# Designing a minibinder for a YbhB/YbcL family protein

The target is a YbhB/YbcL family Raf kinase inhibitor-like protein: MVEMKIESNSFIANAFMPAKFSCEGQEVNPELMISDIPKEAKFLALIMDDPDAPNETFIHWIVWNIKTEGSKKTIPENSVPGTQGKNSAGKTGYIGPCPPTGTHRYYFKVFALKEKLLLRDGTARKELEEALQGKTIAKAQLMGKYTRR

The starting design is a 94-residue minibinder: QRRRLARLRDPAALEREYERLLREAERTSALLHRLAELIPPGRRERLLISLLAQIAAYGRHARTPEDRRIFVEQYFAIEEELAEVVAEMEEEVR

In silico complex, binder last:
Amino acid sequence: MVEMKIESNSFIANAFMPAKFSCEGQEVNPELMISDIPKEAKFLALIMDDPDAPNETFIHWIVWNIKTEGSKKTIPENSVPGTQGKNSAGKTGYIGPCPPTGTHRYYFKVFALKEKLLLRDGTARKELEEALQGKTIAKAQLMGKYTRR
Amino acid sequence: QRRRLARLRDPAALEREYERLLREAERTSALLHRLAELIPPGRRERLLISLLAQIAAYGRHARTPEDRRIFVEQYFAIEEELAEVVAEMEEEVR
């Protein structure tokens, strides 16, 4: 059985992310390649988060209703691949890694769905996670690390 | 900064400073966010804007005196540079 995967051409899983994607660079999302998507999945959702942030997990990027392209989907660098929600800084869209101290882990979590989610603009992580309950037919994640220079 | 942090051993003083700095961080972050599109990527000002936004979010969720002290320390570490950037950007908008 082949399971859904998420990878990037810009960094190897569990390795350091280039500064380009961080507050020290262009602060844009990396290219992400999702493969082996179940054929019945028409949409993807994505949550990028940092569990190493002080106090509680910091949400860097929330996107839903990303259309699949058969069994694959490429999310281009610096793109808006679907409907975006609010990150933990209170802004819509991507905010880059910017750990105050030390090395933090950044997880790109992707979820495959049969149907669109009916969520309003400005939806936060909790509402998205509740909407995913019982509707997710495959998951995958990619982790990259970052330390400010 | 050590002297300022030492004065905040009093729990009431720490709480007042935390509340004041959190409001300031959130206000400044909102102002600078409006102006961020005018700053080329990779500039120190863009880094500072992103860092401040993340520090403010951390402070918003600080529940214990220890966590609130950490927020105050993080703010103090960027405070002077932040003030310089704000002054420069207000001048540029004129």

The target site is mostly loops, including Cys23 to Glu27, Ala53 to Glu56, Ile95, Cys98, Pro100 and Arg148, with Phe58 on a strand. The binder faces it chiefly with helix 3.

All structures here are computed, and every effect on binding is a prediction drawn from them rather than a measurement. Each variant changes the template, meaning the best design so far, and is compared with it.

## 1. Position 77

Problem: The binder's Ala77, in helix 4, has no lasting contact with the target. Would proline in its place be worth keeping?

Solution: Yes, predicted binding improves, and Pro77 enters the template. It makes no lasting contact either, but binder Arg43 gains a hydrogen bond to the target's Glu24 backbone and binder Ile70 meets target Pro54, while binder Pro41 leaves target Gln26. Proline disturbs helices, so it may act by shifting nearby residues.

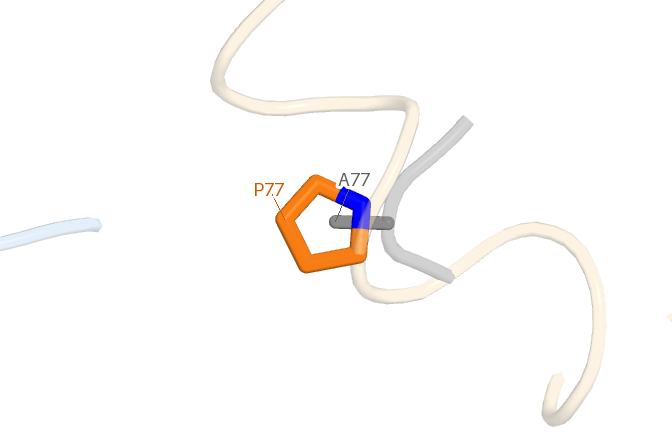
Proline in place of Ala77, with the old side chain gray and the new one orange; target residues, blue in these close-ups, are too distant to appear. In every panel, a dashed line is a polar contact in that particular model; a bond that most other predictions lack is treated as absent in the text.

## 2. Position 51

Problem: The binder's Leu51, in helix 3, rests against target Cys98 and Arg148. With phenylalanine in its place, how does the variant compare?

Solution: It is predicted to bind far worse, and no reliable complex emerges. A rigid ring may not fit where leucine does. Leu51 stays.

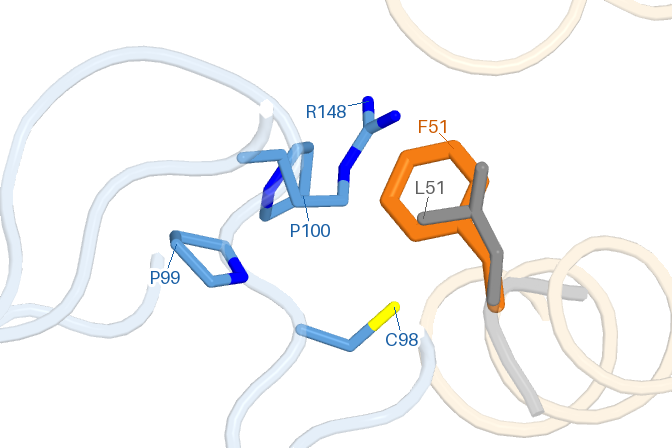
Phenylalanine in place of Leu51, overlaid on the template's pose near target Cys98, Pro100 and Arg148.

## 3. Position 47

Problem: The binder's Leu47, in helix 3, lies against target Cys23 and Glu24. Would phenylalanine in its place make a better binder?

Solution: Probably, yes: predicted binding improves, and Phe47 is carried forward. The ring touches the same two residues, while binder Leu51 loses target Arg148. These contacts do not explain the gain.

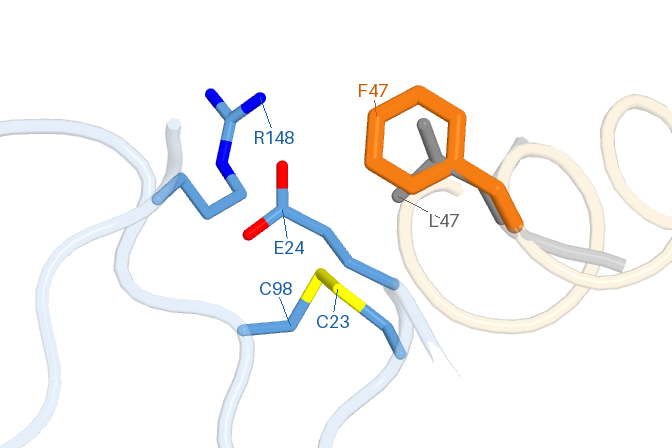
Phenylalanine in place of Leu47, near target Cys23, Glu24 and Arg148.

## 4. Position 61

Problem: The binder's His61, in helix 3, leans on target Glu56. Would binding suffer with glycine in its place?

Solution: Yes, modelled binding suffers, so His61 remains. Gly61 forms a backbone hydrogen bond to target Asn55, and binder Leu51 regains target Arg148, but the Glu56 contact disappears. Losing a polar partner for that acidic residue probably costs more than is gained.

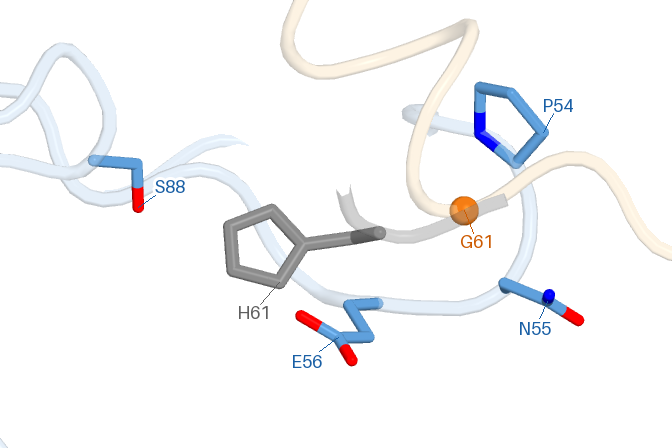
Glycine in place of His61, near target Asn55, Glu56 and Ser88.

## 5. Position 67

Problem: The binder's Asp67, in helix 4, sits against target Asn55. Is glycine in its place worth adopting?

Solution: Yes, computed binding improves, and Gly67 joins the template. It only grazes Asn55. Removing the side chain may give this target loop room, and it takes a negative charge away from the vicinity of target Glu56.

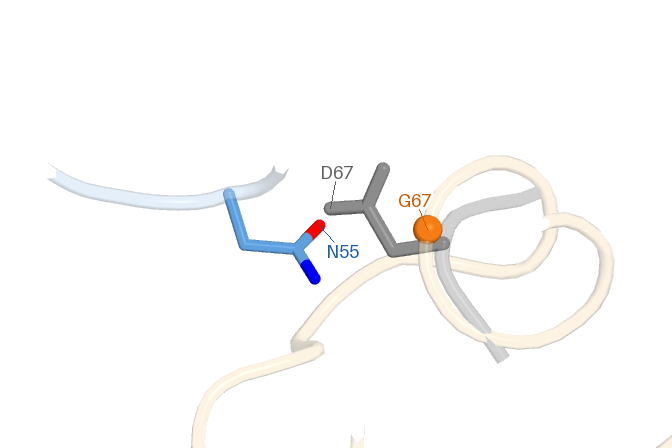
Glycine in place of Asp67, beside target Asn55.

## 6. Position 54

Problem: The binder's Gln54, in helix 3, contacts target Phe58, Ile95 and Cys98 and hydrogen-bonds to the Gly96 backbone. How does phenylalanine in its place compare?

Solution: Predicted binding is far worse, with no dependable placement of the binder, so Gln54 stays. The ring cannot supply glutamine's hydrogen bond and may lack room among the present neighbours.

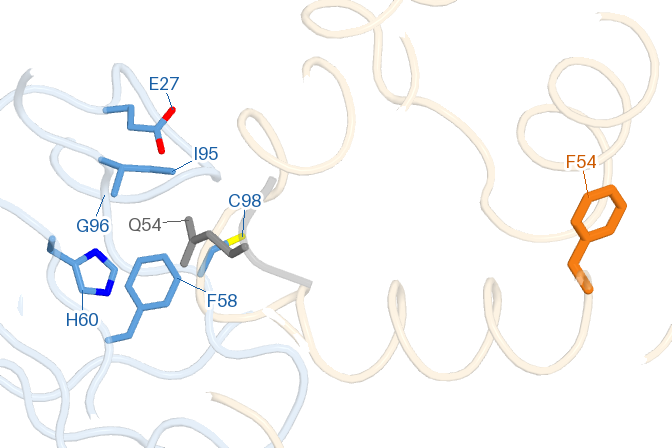
Phenylalanine in place of Gln54, overlaid on the template's pose near target Phe58, Ile95, Gly96 and Cys98.

## 7. Positions 54, 57, 61 and 62

Problem: This variant has valine in place of Gln54, methionine in place of Ala57, lysine in place of His61 and serine in place of Ala62. In the template, Gln54 has the contacts just described, Ala57 touches target Phe58, His61 touches and hydrogen-bonds to target Glu56, and the loop residue Ala62 brushes target Asn55. Would the set improve the binder?

Solution: Probably not; it looks far worse, and none of it is kept. No trustworthy complex is predicted. A lost hydrogen bond at 54 or crowding at 57 could contribute, but no single change can be blamed.

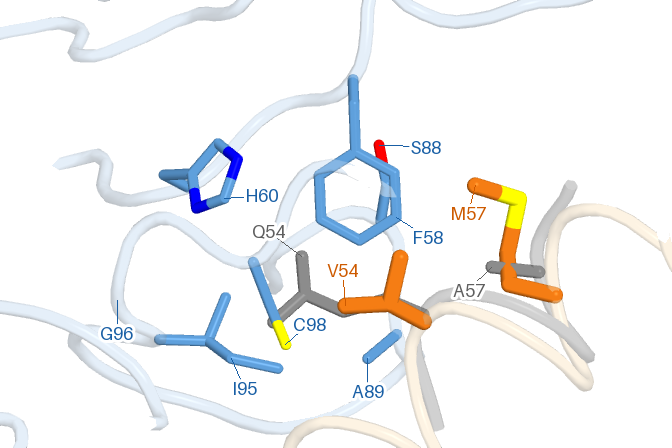
Valine in place of Gln54 and methionine in place of Ala57, near target Phe58, Ile95 and Cys98.

## 8. Position 47

Problem: The binder's Phe47 now touches target Cys23, Glu24 and Arg148. Would binding suffer with leucine in its place?

Solution: No, it is predicted to improve, and Leu47 returns to the template. Leucine keeps Cys23 and Glu24, while binder Leu51 gains target Pro100 and Arg148 and binder Ile55 reaches Pro100. Each direction of this swap has now helped. The preference may depend on Gly67, added in between, or reflect variation among predictions.

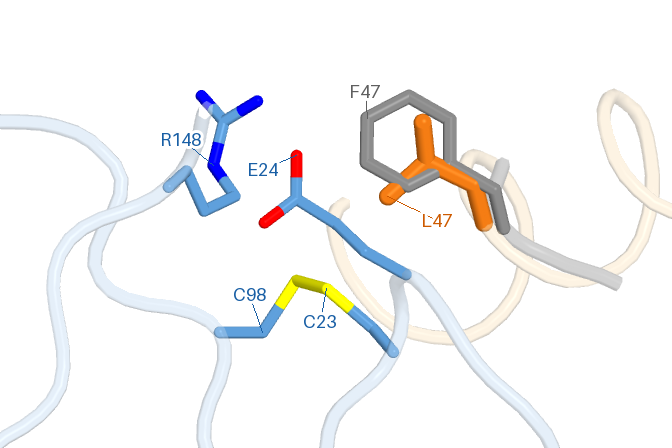
Leucine in place of Phe47, near target Cys23, Glu24 and Arg148.

## 9. Position 74

Problem: The binder's Gln74, in helix 4, rests on target Pro100. Would methionine in its place be worth keeping?

Solution: No, predicted binding declines, and Gln74 stays. Methionine touches target Pro54 as well as Pro100, and binder Arg63 forms a salt bridge with target Glu56. However, binder Ile55 loses Pro100, so the new contacts may come at the expense of helix 3's fit.

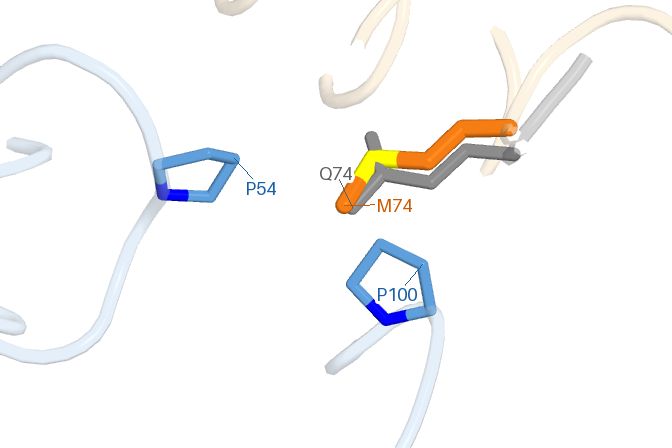
Methionine in place of Gln74, near target Pro54 and Pro100.

## 10. Position 61

Problem: The binder's His61 touches and hydrogen-bonds to target Glu56. With tyrosine in its place, how does the variant compare?

Solution: It is expected to bind far worse, and its position on the target is uncertain. With glycine also unfavorable, histidine seems to offer a useful combination of moderate size and hydrogen bonding. It is retained.

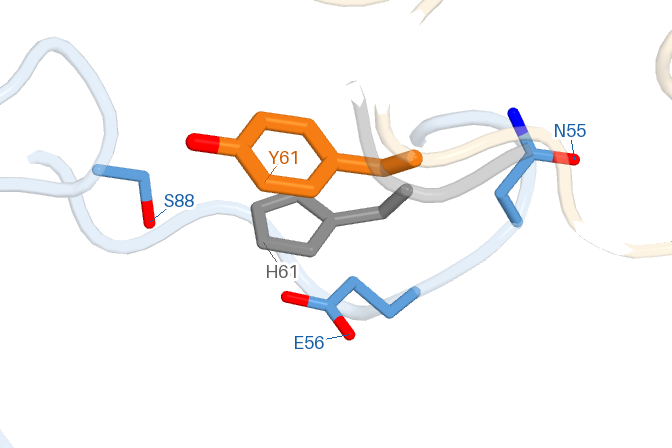
Tyrosine in place of His61, overlaid on the template's pose near target Asn55, Glu56 and Ser88.

## 11. Position 50

Problem: The binder's Ser50, in helix 3, hydrogen-bonds to target Glu27. Would threonine in its place make a better binder?

Solution: Probably not; predicted binding is far worse, so Ser50 stays. Threonine keeps the bond and adds packing against target Cys23, Glu27, Ile95 and Cys98. The contacts do not explain the loss, though the extra methyl might crowd binder Gln54, which also touches Ile95 and Cys98.

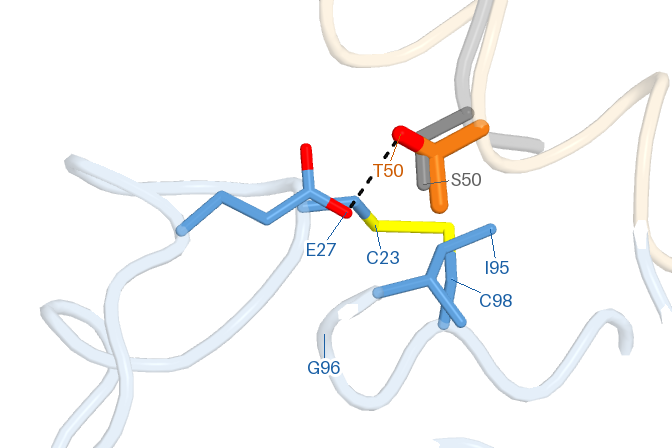
Threonine in place of Ser50, near target Cys23, Glu27, Ile95 and Cys98.

## 12. Position 58

Problem: The binder's Tyr58, in helix 3, covers target Ala53, Pro54, Phe58 and Pro100, and its backbone hydrogen-bonds to target Asn55. Would binding suffer with leucine in its place?

Solution: Yes, heavily, according to the prediction, and Tyr58 remains. Leucine keeps only Pro54 and the backbone bond. Binder His33 gains a hydrogen bond to target Lys91, but binder Leu51 and Ile55 both leave Pro100. The likely cost is a nonpolar patch left uncovered, with nothing else to fill it.

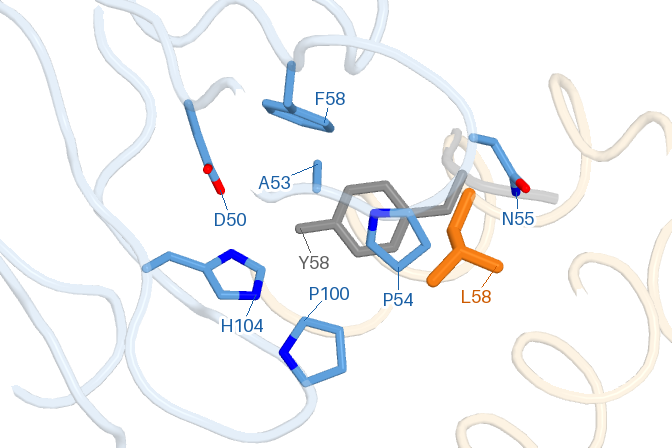
Leucine in place of Tyr58, near target Ala53, Pro54, Phe58 and Pro100.

## 13. Positions 50, 54, 58 and 70

Problem: This variant has threonine in place of Ser50, phenylalanine in place of Gln54, glutamine in place of Tyr58 and asparagine in place of Ile70. In the template, Ser50 bonds to target Glu27, Gln54 lies by target Phe58, Ile95, Gly96 and Cys98, Tyr58 covers the patch just described, and Ile70, in helix 4, touches target Pro54. Is the set worth adopting?

Solution: Yes, predicted binding improves, and all four changes enter the template. Binder Phe54 now covers target Ala53, Pro54, Phe58 and Pro100, exactly the residues that Tyr58 covered. Binder Gln58 keeps Ala53, Pro54 and the backbone bond, and adds hydrogen bonds to the backbone of target Asn55 and Glu56.

Binder Thr50 bonds to Glu27 and packs against it, Cys23, Ile95 and Cys98. Binder Asn70 still touches Pro54, and binder Gly67 gains a backbone bond to Asn55.

Thr50 and Phe54 were each very unfavorable alone. Plausibly, removing tyrosine frees space for phenylalanine, which in turn leaves room for threonine, but the credit belongs to the set.

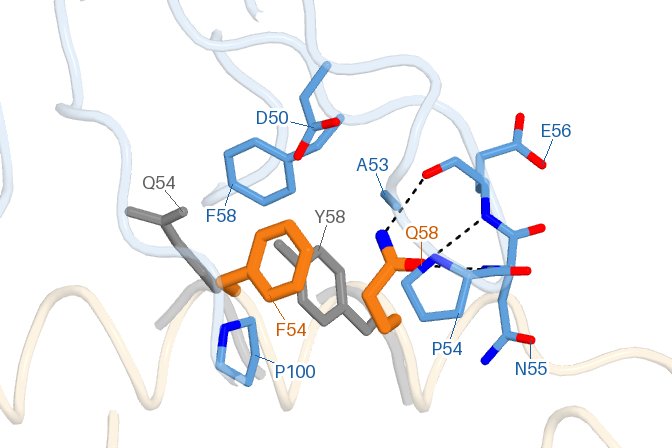
Glutamine in place of Tyr58 and phenylalanine in place of Gln54, near target Ala53 to Glu56, Phe58 and Pro100.

## 14. Position 67

Problem: The binder's Gly67 makes a backbone hydrogen bond to target Asn55. How does methionine in its place compare?

Solution: Modelled binding is far worse, so Gly67 stays. Methionine presses against Asn55 without that bond, and binder Ile55 loses target Pro100. As with aspartate, a side chain here may obstruct close approach, even without a charge.

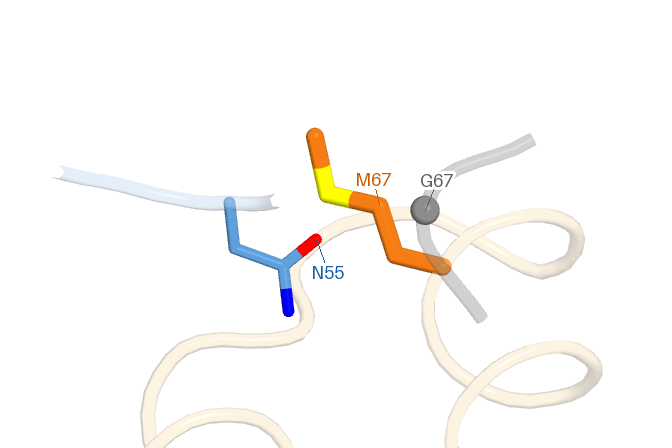
Methionine in place of Gly67, beside target Asn55.

## 15. Position 50

Problem: The binder's Thr50 contacts target Cys23, Glu27, Ile95 and Cys98 and hydrogen-bonds to Glu27. Would histidine in its place improve the binder?

Solution: Probably not; it looks worse in the prediction, and Thr50 is kept. Histidine has the same partners and still bonds to Glu27, so the contacts leave the decline unexplained. Its ring may simply fit less comfortably.

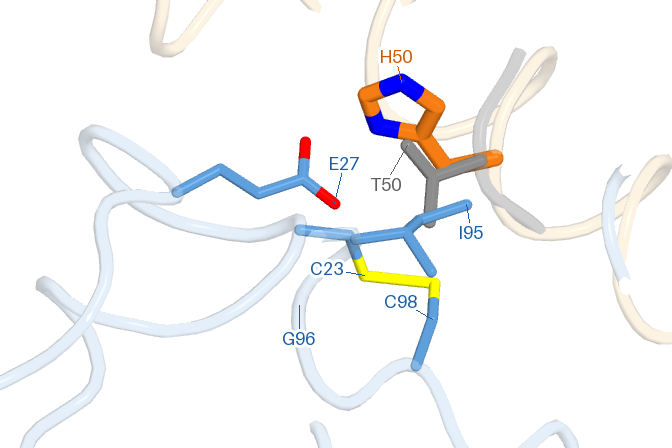
Histidine in place of Thr50, near target Cys23, Glu27, Ile95 and Cys98.

## 16. Position 58

Problem: The binder's Gln58 touches target Ala53 and Pro54 and hydrogen-bonds with Asn55 and Glu56. Would binding suffer with isoleucine in its place?

Solution: Yes, predicted binding falls sharply, and no convincing complex forms. Gln58 remains. Like leucine, isoleucine offers neither glutamine's side-chain hydrogen bonds nor tyrosine's broad ring, which may explain why both fare poorly.

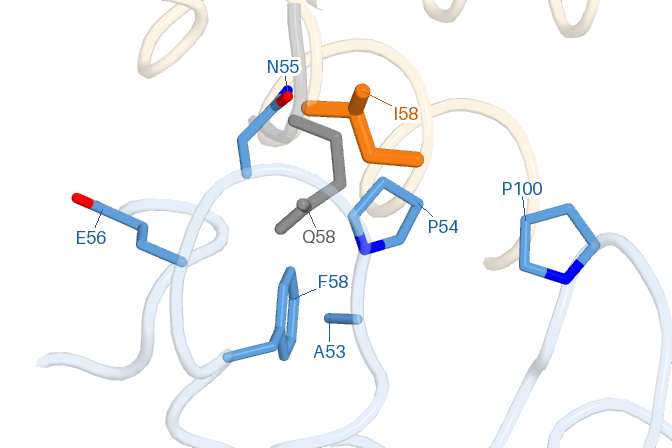
Isoleucine in place of Gln58, near target Ala53, Pro54, Asn55 and Glu56.

## 17. Positions 3, 47, 54 and 80

Problem: This variant has glutamate in place of Arg3, methionine in place of Leu47, glutamine in place of Phe54 and arginine in place of Glu80. Arg3 (helix 1) and Glu80 (helix 4) have no lasting target contact. Leu47 touches target Cys23 and Glu24, and Phe54 covers target Ala53, Pro54, Phe58 and Pro100. Would the set be worth keeping?

Solution: No, computed binding declines, and the template stands. Positions 3 and 80 still make no lasting contact, and Met47 keeps only Cys23. Gln54 touches target Phe58 and Cys98 and bonds to the Cys98 backbone. Binder Gln58 loses its bonds to the Asn55 and Glu56 backbone, and binder Gly67 its bond to Asn55. Having no ring at either 54 or 58 is a plausible cause, though no change is isolated.

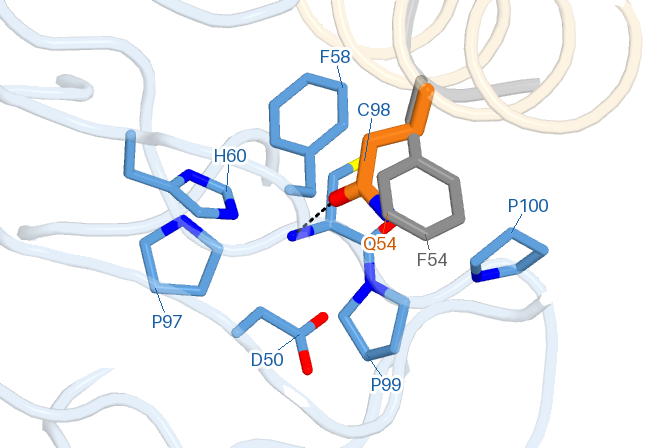
Glutamine in place of Phe54, near target Phe58, Cys98 and Pro100.

## What this target wants from a binder

The best design overall is variant 13: QRRRLARLRDPAALEREYERLLREAERTSALLHRLAELIPPGRRERLLITLLAFIAAQGRHARTPEGRRNFVEQYFPIEEELAEVVAEMEEEVR

It differs from the start by Thr50, Phe54, Gln58, Gly67, Asn70 and Pro77. Its modelled interface is confident, and it is predicted to bind far better than the starting design.

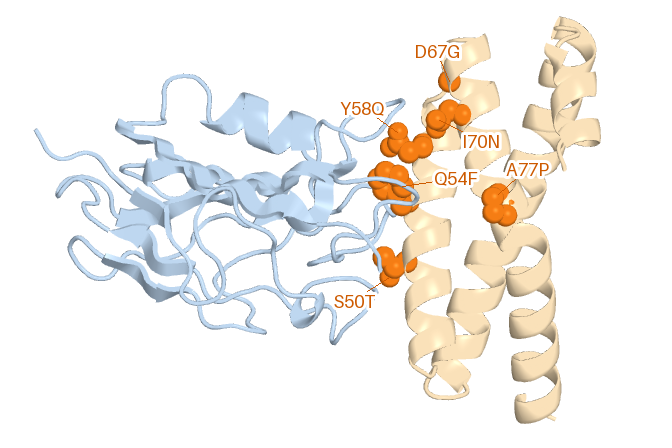
The final complex, with the target pale blue, the binder pale orange and side chains that differ from the start as orange spheres.

The predictions favor an interface carried by helix 3, with one aromatic ring over the target's Ala53, Pro54, Phe58 and Pro100. Binder Tyr58 can provide it, but the best arrangement uses Phe54, with Gln58 bonding to the target's Asn55 and Glu56 backbone and Thr50 bonding to target Glu27. These positions are best designed together.

Around them, the predictions favor a hydrophobic residue at binder position 47 against target Cys23 and Glu24, leucine at 51 against Cys98, Pro100 and Arg148, and histidine at 61 beside Glu56. In helix 4, they favor glycine at 67 next to target Asn55, glutamine at 74 on Pro100, and proline at 77, probably for an indirect effect.

They disfavor larger rings at binder positions 51 and 61, glycine at 61, histidine at 50, leucine or isoleucine at 58, methionine at 67 or 74, and Thr50 or Phe54 introduced alone. Extra contacts by themselves do not ensure better predicted binding.